The target is FliS, a flagellar secretion chaperone from Bacillota.

Target sequence: MLTGTPHQQNAALNQYRNTAVQTAAPEKLLLMLYDGAIRFLQQAIKAIESKKPNEAHQNIVKAQNIIVELTVTLNMDYPISHNLKSLYDFFFQHLVQANIKKDAKMIEDIVELLSDLRKTWEEAARIAKSQSHSGGAAGV

Starting nanobody, numbered sequentially along the chain: QVQLVESGGGLVRTGGSLRLSCAASGSNVNPPITKWYRQAPGLQREWIATIIADGLSSYASSVEGRFTGSRENEETVYLYLNNLEPEDTAVYYCEVFDLNSKQKYWGQGTQVTVSS

Co-folded model of the target and the binder:
Amino acid sequence: MLTGTPHQQNAALNQYRNTAVQTAAPEKLLLMLYDGAIRFLQQAIKAIESKKPNEAHQNIVKAQNIIVELTVTLNMDYPISHNLKSLYDFFFQHLVQANIKKDAKMIEDIVELLSDLRKTWEEAARIAKSQSHSGGAAGV
Amino acid sequence: QVQLVESGGGLVRTGGSLRLSCAASGSNVNPPITKWYRQAPGLQREWIATIIADGLSSYASSVEGRFTGSRENEETVYLYLNNLEPEDTAVYYCEVFDLNSKQKYWGQGTQVTVSS
Repeated sequence: MLTGTPHQQNAALNQYRNTAVQTAAPEKLLLMLYDGAIRFLQQAIKAIESKKPNEAHQNIVKAQNIIVELTVTLNMDYPISHNLKSLYDFFFQHLVQANIKKDAKMIEDIVELLSDLRKTWEEAARIAKSQSHSGGAAGV
Repeated sequence: QVQLVESGGGLVRTGGSLRLSCAASGSNVNPPITKWYRQAPGLQREWIATIIADGLSSYASSVEGRFTGSRENEETVYLYLNNLEPEDTAVYYCEVFDLNSKQKYWGQGTQVTVSS
């Protein structure tokens, strides 16, 4: 990771790092929150497919609670947080509609977007960990 | 209603650089996640990058360290292709999910050709 734009990588790492410090939520906790939201939504999809709307509702609400937690921990002084807030607001509102309609496809859209976010944060965390452990060893 | 236009492709020598752009247009577009794919002749489309915001991006191992994305604004993302090699020759596509229309969009692609 030495040929990209360092400012862009550093901004994402600083946002991630600052969120964890301010909330005592290390990078591990952030990834666990994403995993929890994804798991609840996957269970909601399964419940809808099994004609269990009360179970679907409960799982959707649990995922929404995690999305609120992600939202309230954002430090809006960082430009990246505006993109994340836009996504989190969409997730919440889209889930309200998915819950009303019991529409599994709408939930699948959110699972895909959350998975994209999770993968990207995981990669950012891997790069930060590699840089601190390697002590500046050259990569190729 | 949303249209994606990839641009910035062209013919470049080995070791050269290009800047691709992905521009979303339409009424009330809001695509906070942009993915880049490429397709070489006779091969399946390959995911190469996901760009969420400046500094929050991920890359396939085949391009990591050489390709870098940046977000200009909500509608436009750049992908910088550095140290290009002949195997990078492909049609490059971007894909977005627009939050307002709640749909995925992709463009028609831009050709990148790397000569030895």

The structures and binding effects that follow may be plausible, but all are computed predictions and none has been measured.

Can I order the binder with leucine 99 changed to threonine without worrying about losing binding?

Prediction: No, binding likely drops. From CDR3, Leu99 lies against the target's Ser86, Leu87 and Phe90, whereas threonine keeps only Phe90. The shorter, more polar side chain probably cannot cover this largely hydrophobic helix face.

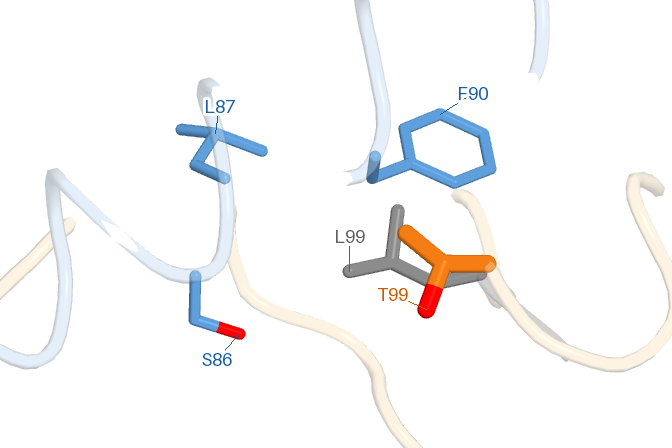
Leucine 99 to threonine beside the target's Ser86, Leu87 and Phe90, with the old side chain gray, the new one orange and target residues blue. Here and below, any dashes link polar atoms that lie close in one sampled model; only those that persist from model to model count as bonds in the text.

Compared with the parent sequence, does changing isoleucine 33 to threonine improve binding?

Prediction: No, binding declines. Ile33, in CDR1, rests on the target's Leu87, while threonine only grazes the target's Leu113. The binder's Leu99 also loses Leu87, so the cost may come from weaker hydrophobic packing across both loops.

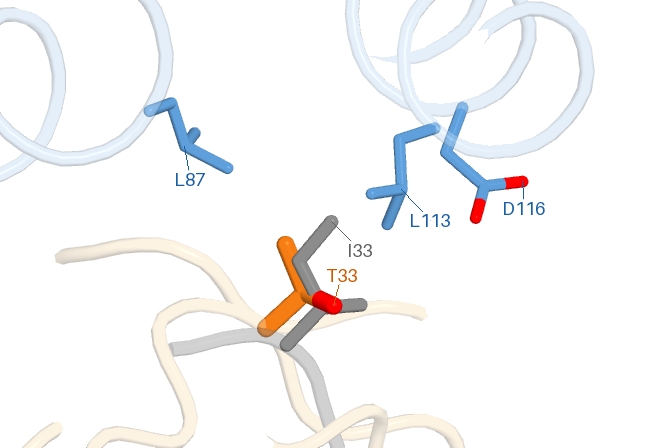
Isoleucine 33 to threonine, with the target's Leu87, Leu113 and Asp116.

Can you tell me whether changing lysine 104 to histidine improves or worsens binding?

Prediction: It worsens it. Lys104 in CDR3 forms a salt bridge with the target's Glu112. Histidine hardly reaches that residue, and the binder's Leu99 again slips off the target's Leu87. Being shorter and mostly uncharged at neutral pH, histidine is probably a poor partner for the glutamate.

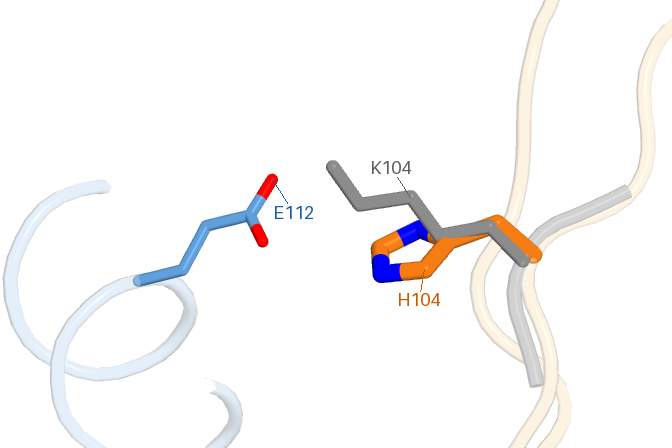
Lysine 104 to histidine, with the target's Glu112.

Can I change isoleucine 33 to tyrosine without putting binding at risk?

Prediction: No, binding likely drops sharply. Isoleucine meets the target's Leu87, but with tyrosine the binder cannot be placed reliably, leaving no new contacts to interpret. The large ring may not fit in this part of CDR1.

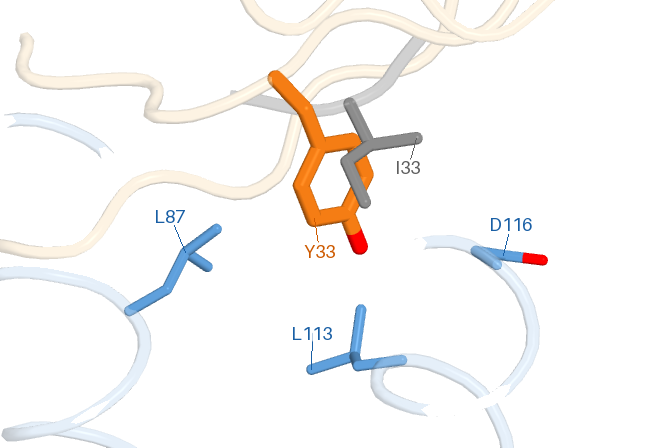
Isoleucine 33 to tyrosine, with the target's Leu87, Leu113 and Asp116.

Does changing proline 32 to isoleucine give better binding than the parent sequence?

Prediction: Yes, binding improves. Pro32 in CDR1 sits against the target's Leu87, while isoleucine meets the target's Asn83 and the binder shifts position. The binder's Ser58 gains a hydrogen bond to the target's Thr120, although Ile33 loosens its hold on Leu87. Removing proline's backbone constraint may let the loop settle more comfortably. This variant becomes the parent sequence.

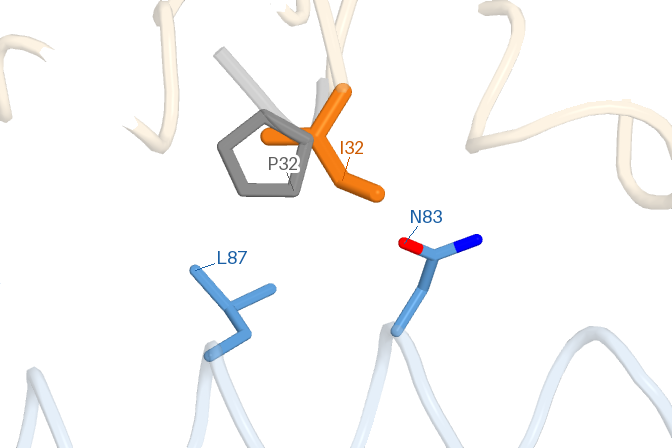
Proline 32 to isoleucine, with the target's Asn83 and Leu87.

Does changing serine 58 to aspartate help or hurt binding?

Prediction: It helps. Ser58 in CDR2 contacts the target's Thr120 and Glu123, hydrogen bonding to the former. Aspartate gives up that bond but touches both residues and adds the target's Lys119. The binder's Thr50 gains contact with Thr120, while its Trp47 leaves Lys119. The lysine's positive charge may favor aspartate enough to offset repulsion from Glu123. The change is carried forward.

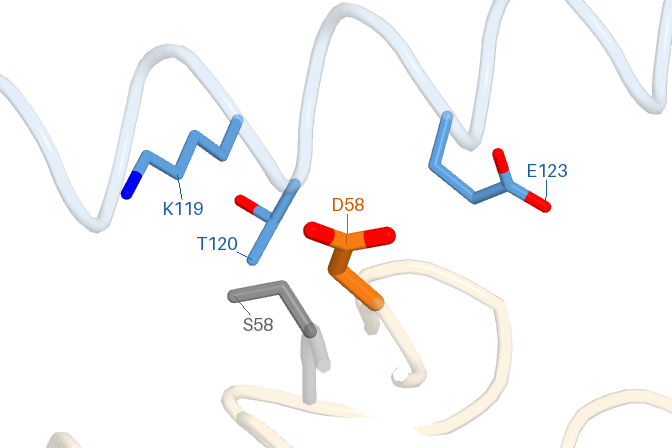
Serine 58 to aspartate, with the target's Lys119, Thr120 and Glu123.

Can I order the glycine 55 to aspartate variant and expect to keep binding?

Prediction: No, binding likely falls steeply. Gly55 in CDR2 only brushes the target's Ala124. Aspartate reaches the target's Gln15 and Asn18, but the binder's Asp58 loses contact with the target's Lys119. Glycine allows backbone shapes that other residues resist, so a side chain here may strain the loop.

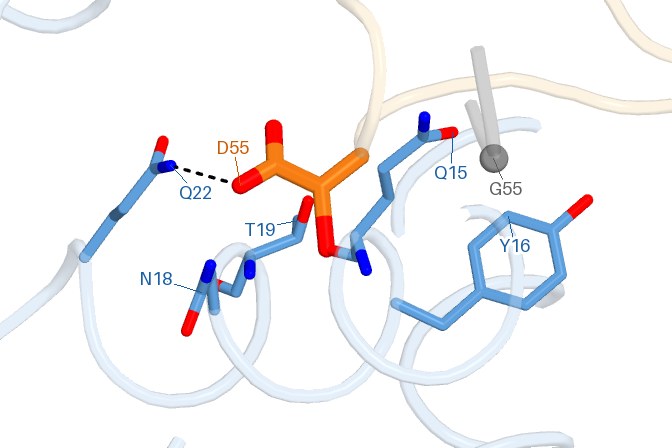
Glycine 55 to aspartate, with the target's Gln15, Tyr16, Asn18, Thr19 and Gln22.

Compared with the parent sequence, is binding improved by changing isoleucine 33 to valine?

Prediction: No, binding declines greatly. Ile33 now lightly touches the target's Leu87, Leu113 and Asp116, and valine retains only the last two. The binder's Glu95 also comes near the target's like-charged Glu112. Those small differences hardly explain so large a loss, but the failures with threonine and tyrosine also suggest a space that suits isoleucine's size and shape.

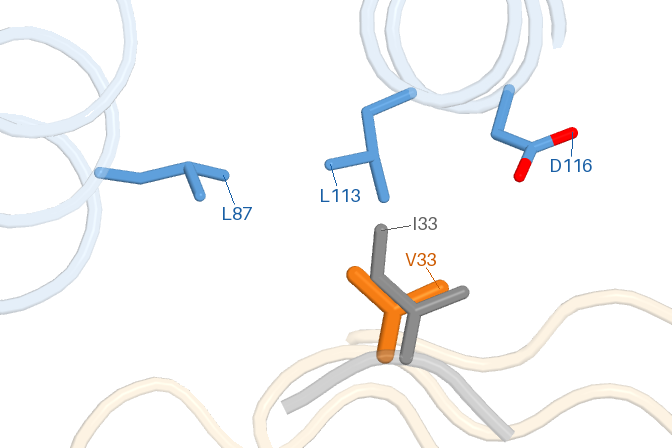
Isoleucine 33 to valine, with the target's Leu87, Leu113 and Asp116.

Can you tell me whether changing asparagine 30 to aspartate strengthens or weakens binding?

Prediction: It weakens it substantially. Asn30 in CDR1 makes only glancing contact with the target's Asn83, and aspartate forms a hydrogen bond to it. The contacts therefore do not explain the loss. One possibility is that stripping water from the new charge costs more than the bond returns.

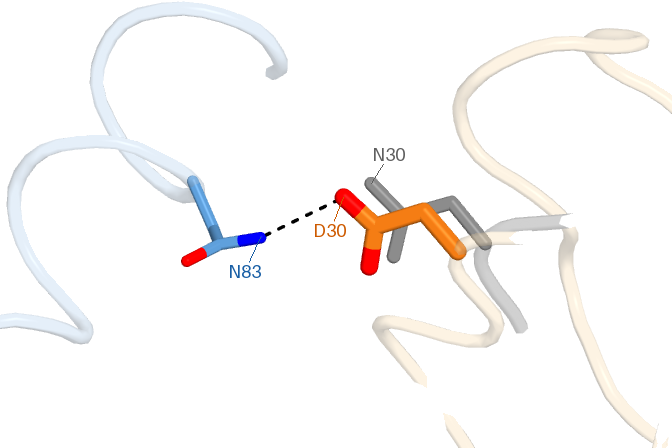
Asparagine 30 to aspartate, with the target's Asn83.

Is it safe for binding to change leucine 99 to proline?

Prediction: No, a large drop is likely. Leu99 covers the target's Ser86 and Leu87 in the parent sequence, and the proline variant yields no dependable arrangement on the target. Like threonine, proline lacks leucine's reach, and its ring may also distort CDR3.

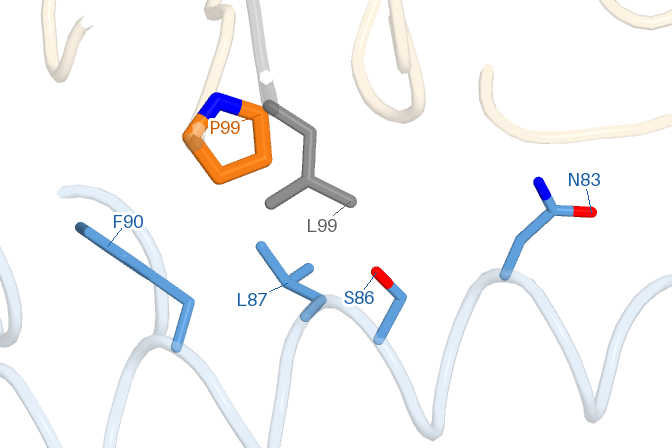
Leucine 99 to proline, with the target's Asn83, Ser86, Leu87 and Phe90.

Does the aspartate 54 to asparagine variant bind better than the parent sequence?

Prediction: No, it binds far worse. Asp54 in CDR2 has no consistent target partner. Asparagine lies against the target's Gln22, in a loop, and hydrogen bonds to it, including through the backbone, while the binder moves. The new contacts may come at the expense of a better overall fit on the helices.

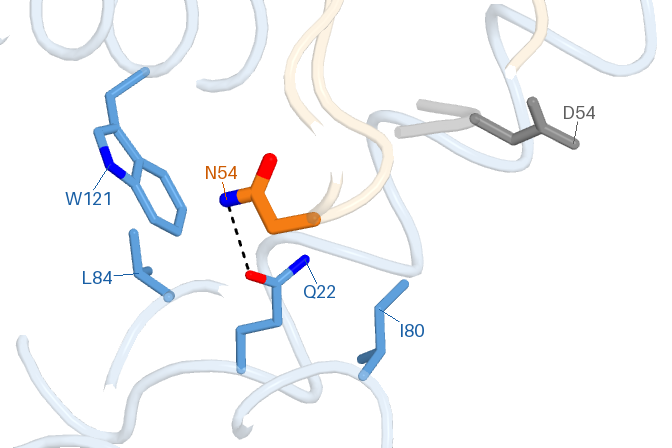
Aspartate 54 to asparagine, with the old binder laid onto the new pose and the target's Gln22, Ile80, Leu84 and Trp121 drawn.

Does changing aspartate 58 to threonine improve or worsen binding?

Prediction: It worsens it greatly. Threonine keeps this CDR2 position's contacts with the target's Lys119, Thr120 and Glu123 and removes the repulsion from Glu123. The binder's Asn30 gains a hydrogen bond to the target's Asn83, and its Leu56 meets the target's Ile80. However, the binder's Thr50 leaves Thr120, and its Glu95 approaches the target's Glu112. Since aspartate outperforms both serine and threonine, its charge near Lys119 may be what matters.

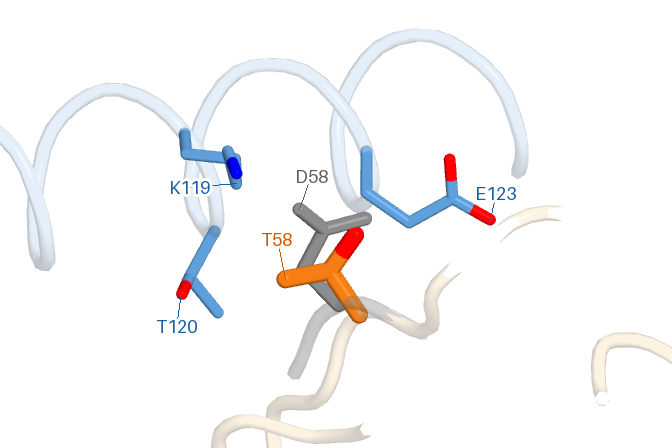
Aspartate 58 to threonine, with the target's Lys119, Thr120 and Glu123.

Can I order serine 57 to lysine without worrying about losing binding?

Prediction: Yes, binding should hold about steady. Either side chain at this CDR2 position merely skims the target's Thr120 and Glu123. The binder's Asp58 trades packing against the target's Lys119 for a salt bridge, its Ala53 gains the target's Asn83, and its Thr50 loses Thr120. These shifts appear to cancel, and the parent sequence keeps serine.

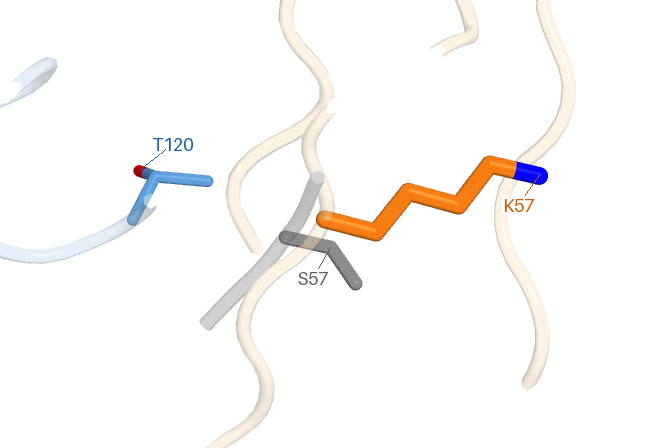
Serine 57 to lysine, with the target's Thr120.

Compared with the parent sequence, does changing phenylalanine 97 to tyrosine improve binding?

Prediction: No, binding declines sharply. Phe97 in CDR3 nestles among the target's Leu87, Phe90 and Leu113, whereas the tyrosine variant's placement is too uncertain to read. Tyrosine adds only a hydroxyl, but this hydrophobic patch may offer it neither room nor a hydrogen bonding partner.

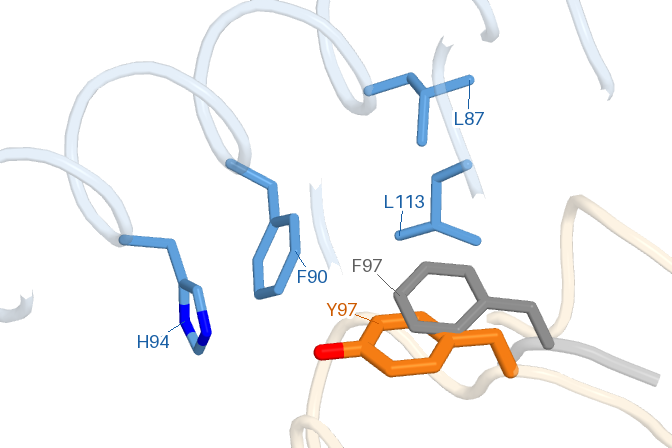
Phenylalanine 97 to tyrosine, with the target's Leu87, Phe90, His94 and Leu113.

Can you tell me whether changing alanine 53 to serine improves or worsens binding?

Prediction: It improves it. Both residues sit in CDR2 against the target's Ile80, so the visible gains lie elsewhere. The binder's Asn30 hydrogen bonds to the target's Asn83, and its Ile33 settles against the target's Leu113 and Leu117. Serine may subtly adjust how the loops sit, tightening the hydrophobic fit. The change is kept.

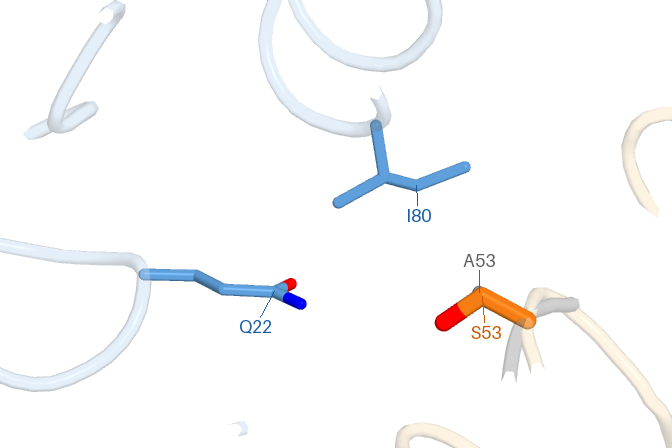
Alanine 53 to serine, with the target's Gln22 and Ile80.

The best design combines proline 32 to isoleucine, alanine 53 to serine and serine 58 to aspartate. Its interface is modelled with confidence, and its predicted binding is far better than that of the starting nanobody.

Final sequence: QVQLVESGGGLVRTGGSLRLSCAASGSNVNPIITKWYRQAPGLQREWIATIISDGLSDYASSVEGRFTGSRENEETVYLYLNNLEPEDTAVYYCEVFDLNSKQKYWGQGTQVTVSS

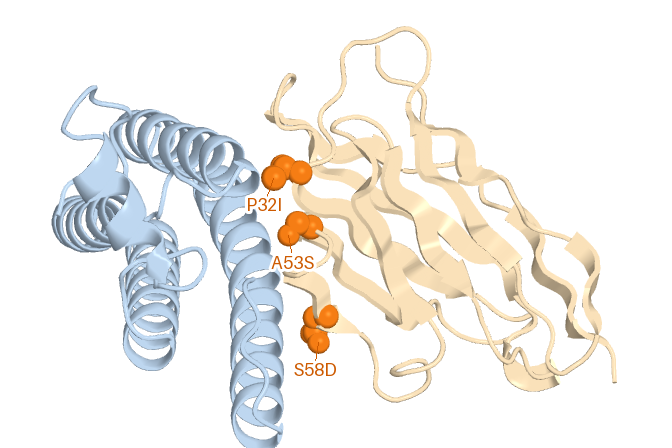
The final complex, with the target pale blue, the binder pale orange and the side chains that differ from the start as orange spheres.

So what does FliS want from a binder? The predictions favor closely fitted nonpolar side chains on its helices. The binder's Phe97 and Leu99 cover the patch around the target's Leu87, its Ile33 meets the target's Leu113 and Leu117, and its Ile32 rests on the target's Asn83. The binder's Ile52 and Leu56, neither varied here, extend this packing across the target's Ile80, Thr120 and Trp121.

Around that core, the predictions favor complementary charges: the binder's Lys104 opposite the target's Glu112, and its Asp58 beside the target's Lys119. The binder's Lys35 and Glu64, also untested, form salt bridges with the target's Glu112 and Asp116, and with Arg126, respectively. In CDR2, a small polar serine suits position 53, and position 57 tolerates lysine.

The predictions argue against resizing the binder's Ile33, shortening Leu99, adding a hydroxyl to Phe97, or replacing Asn30, Asp54 or Gly55 with the residues tried here. An extra hydrogen bond is not enough to justify a change, as this target appears to care more about how the loops fit together on its helices.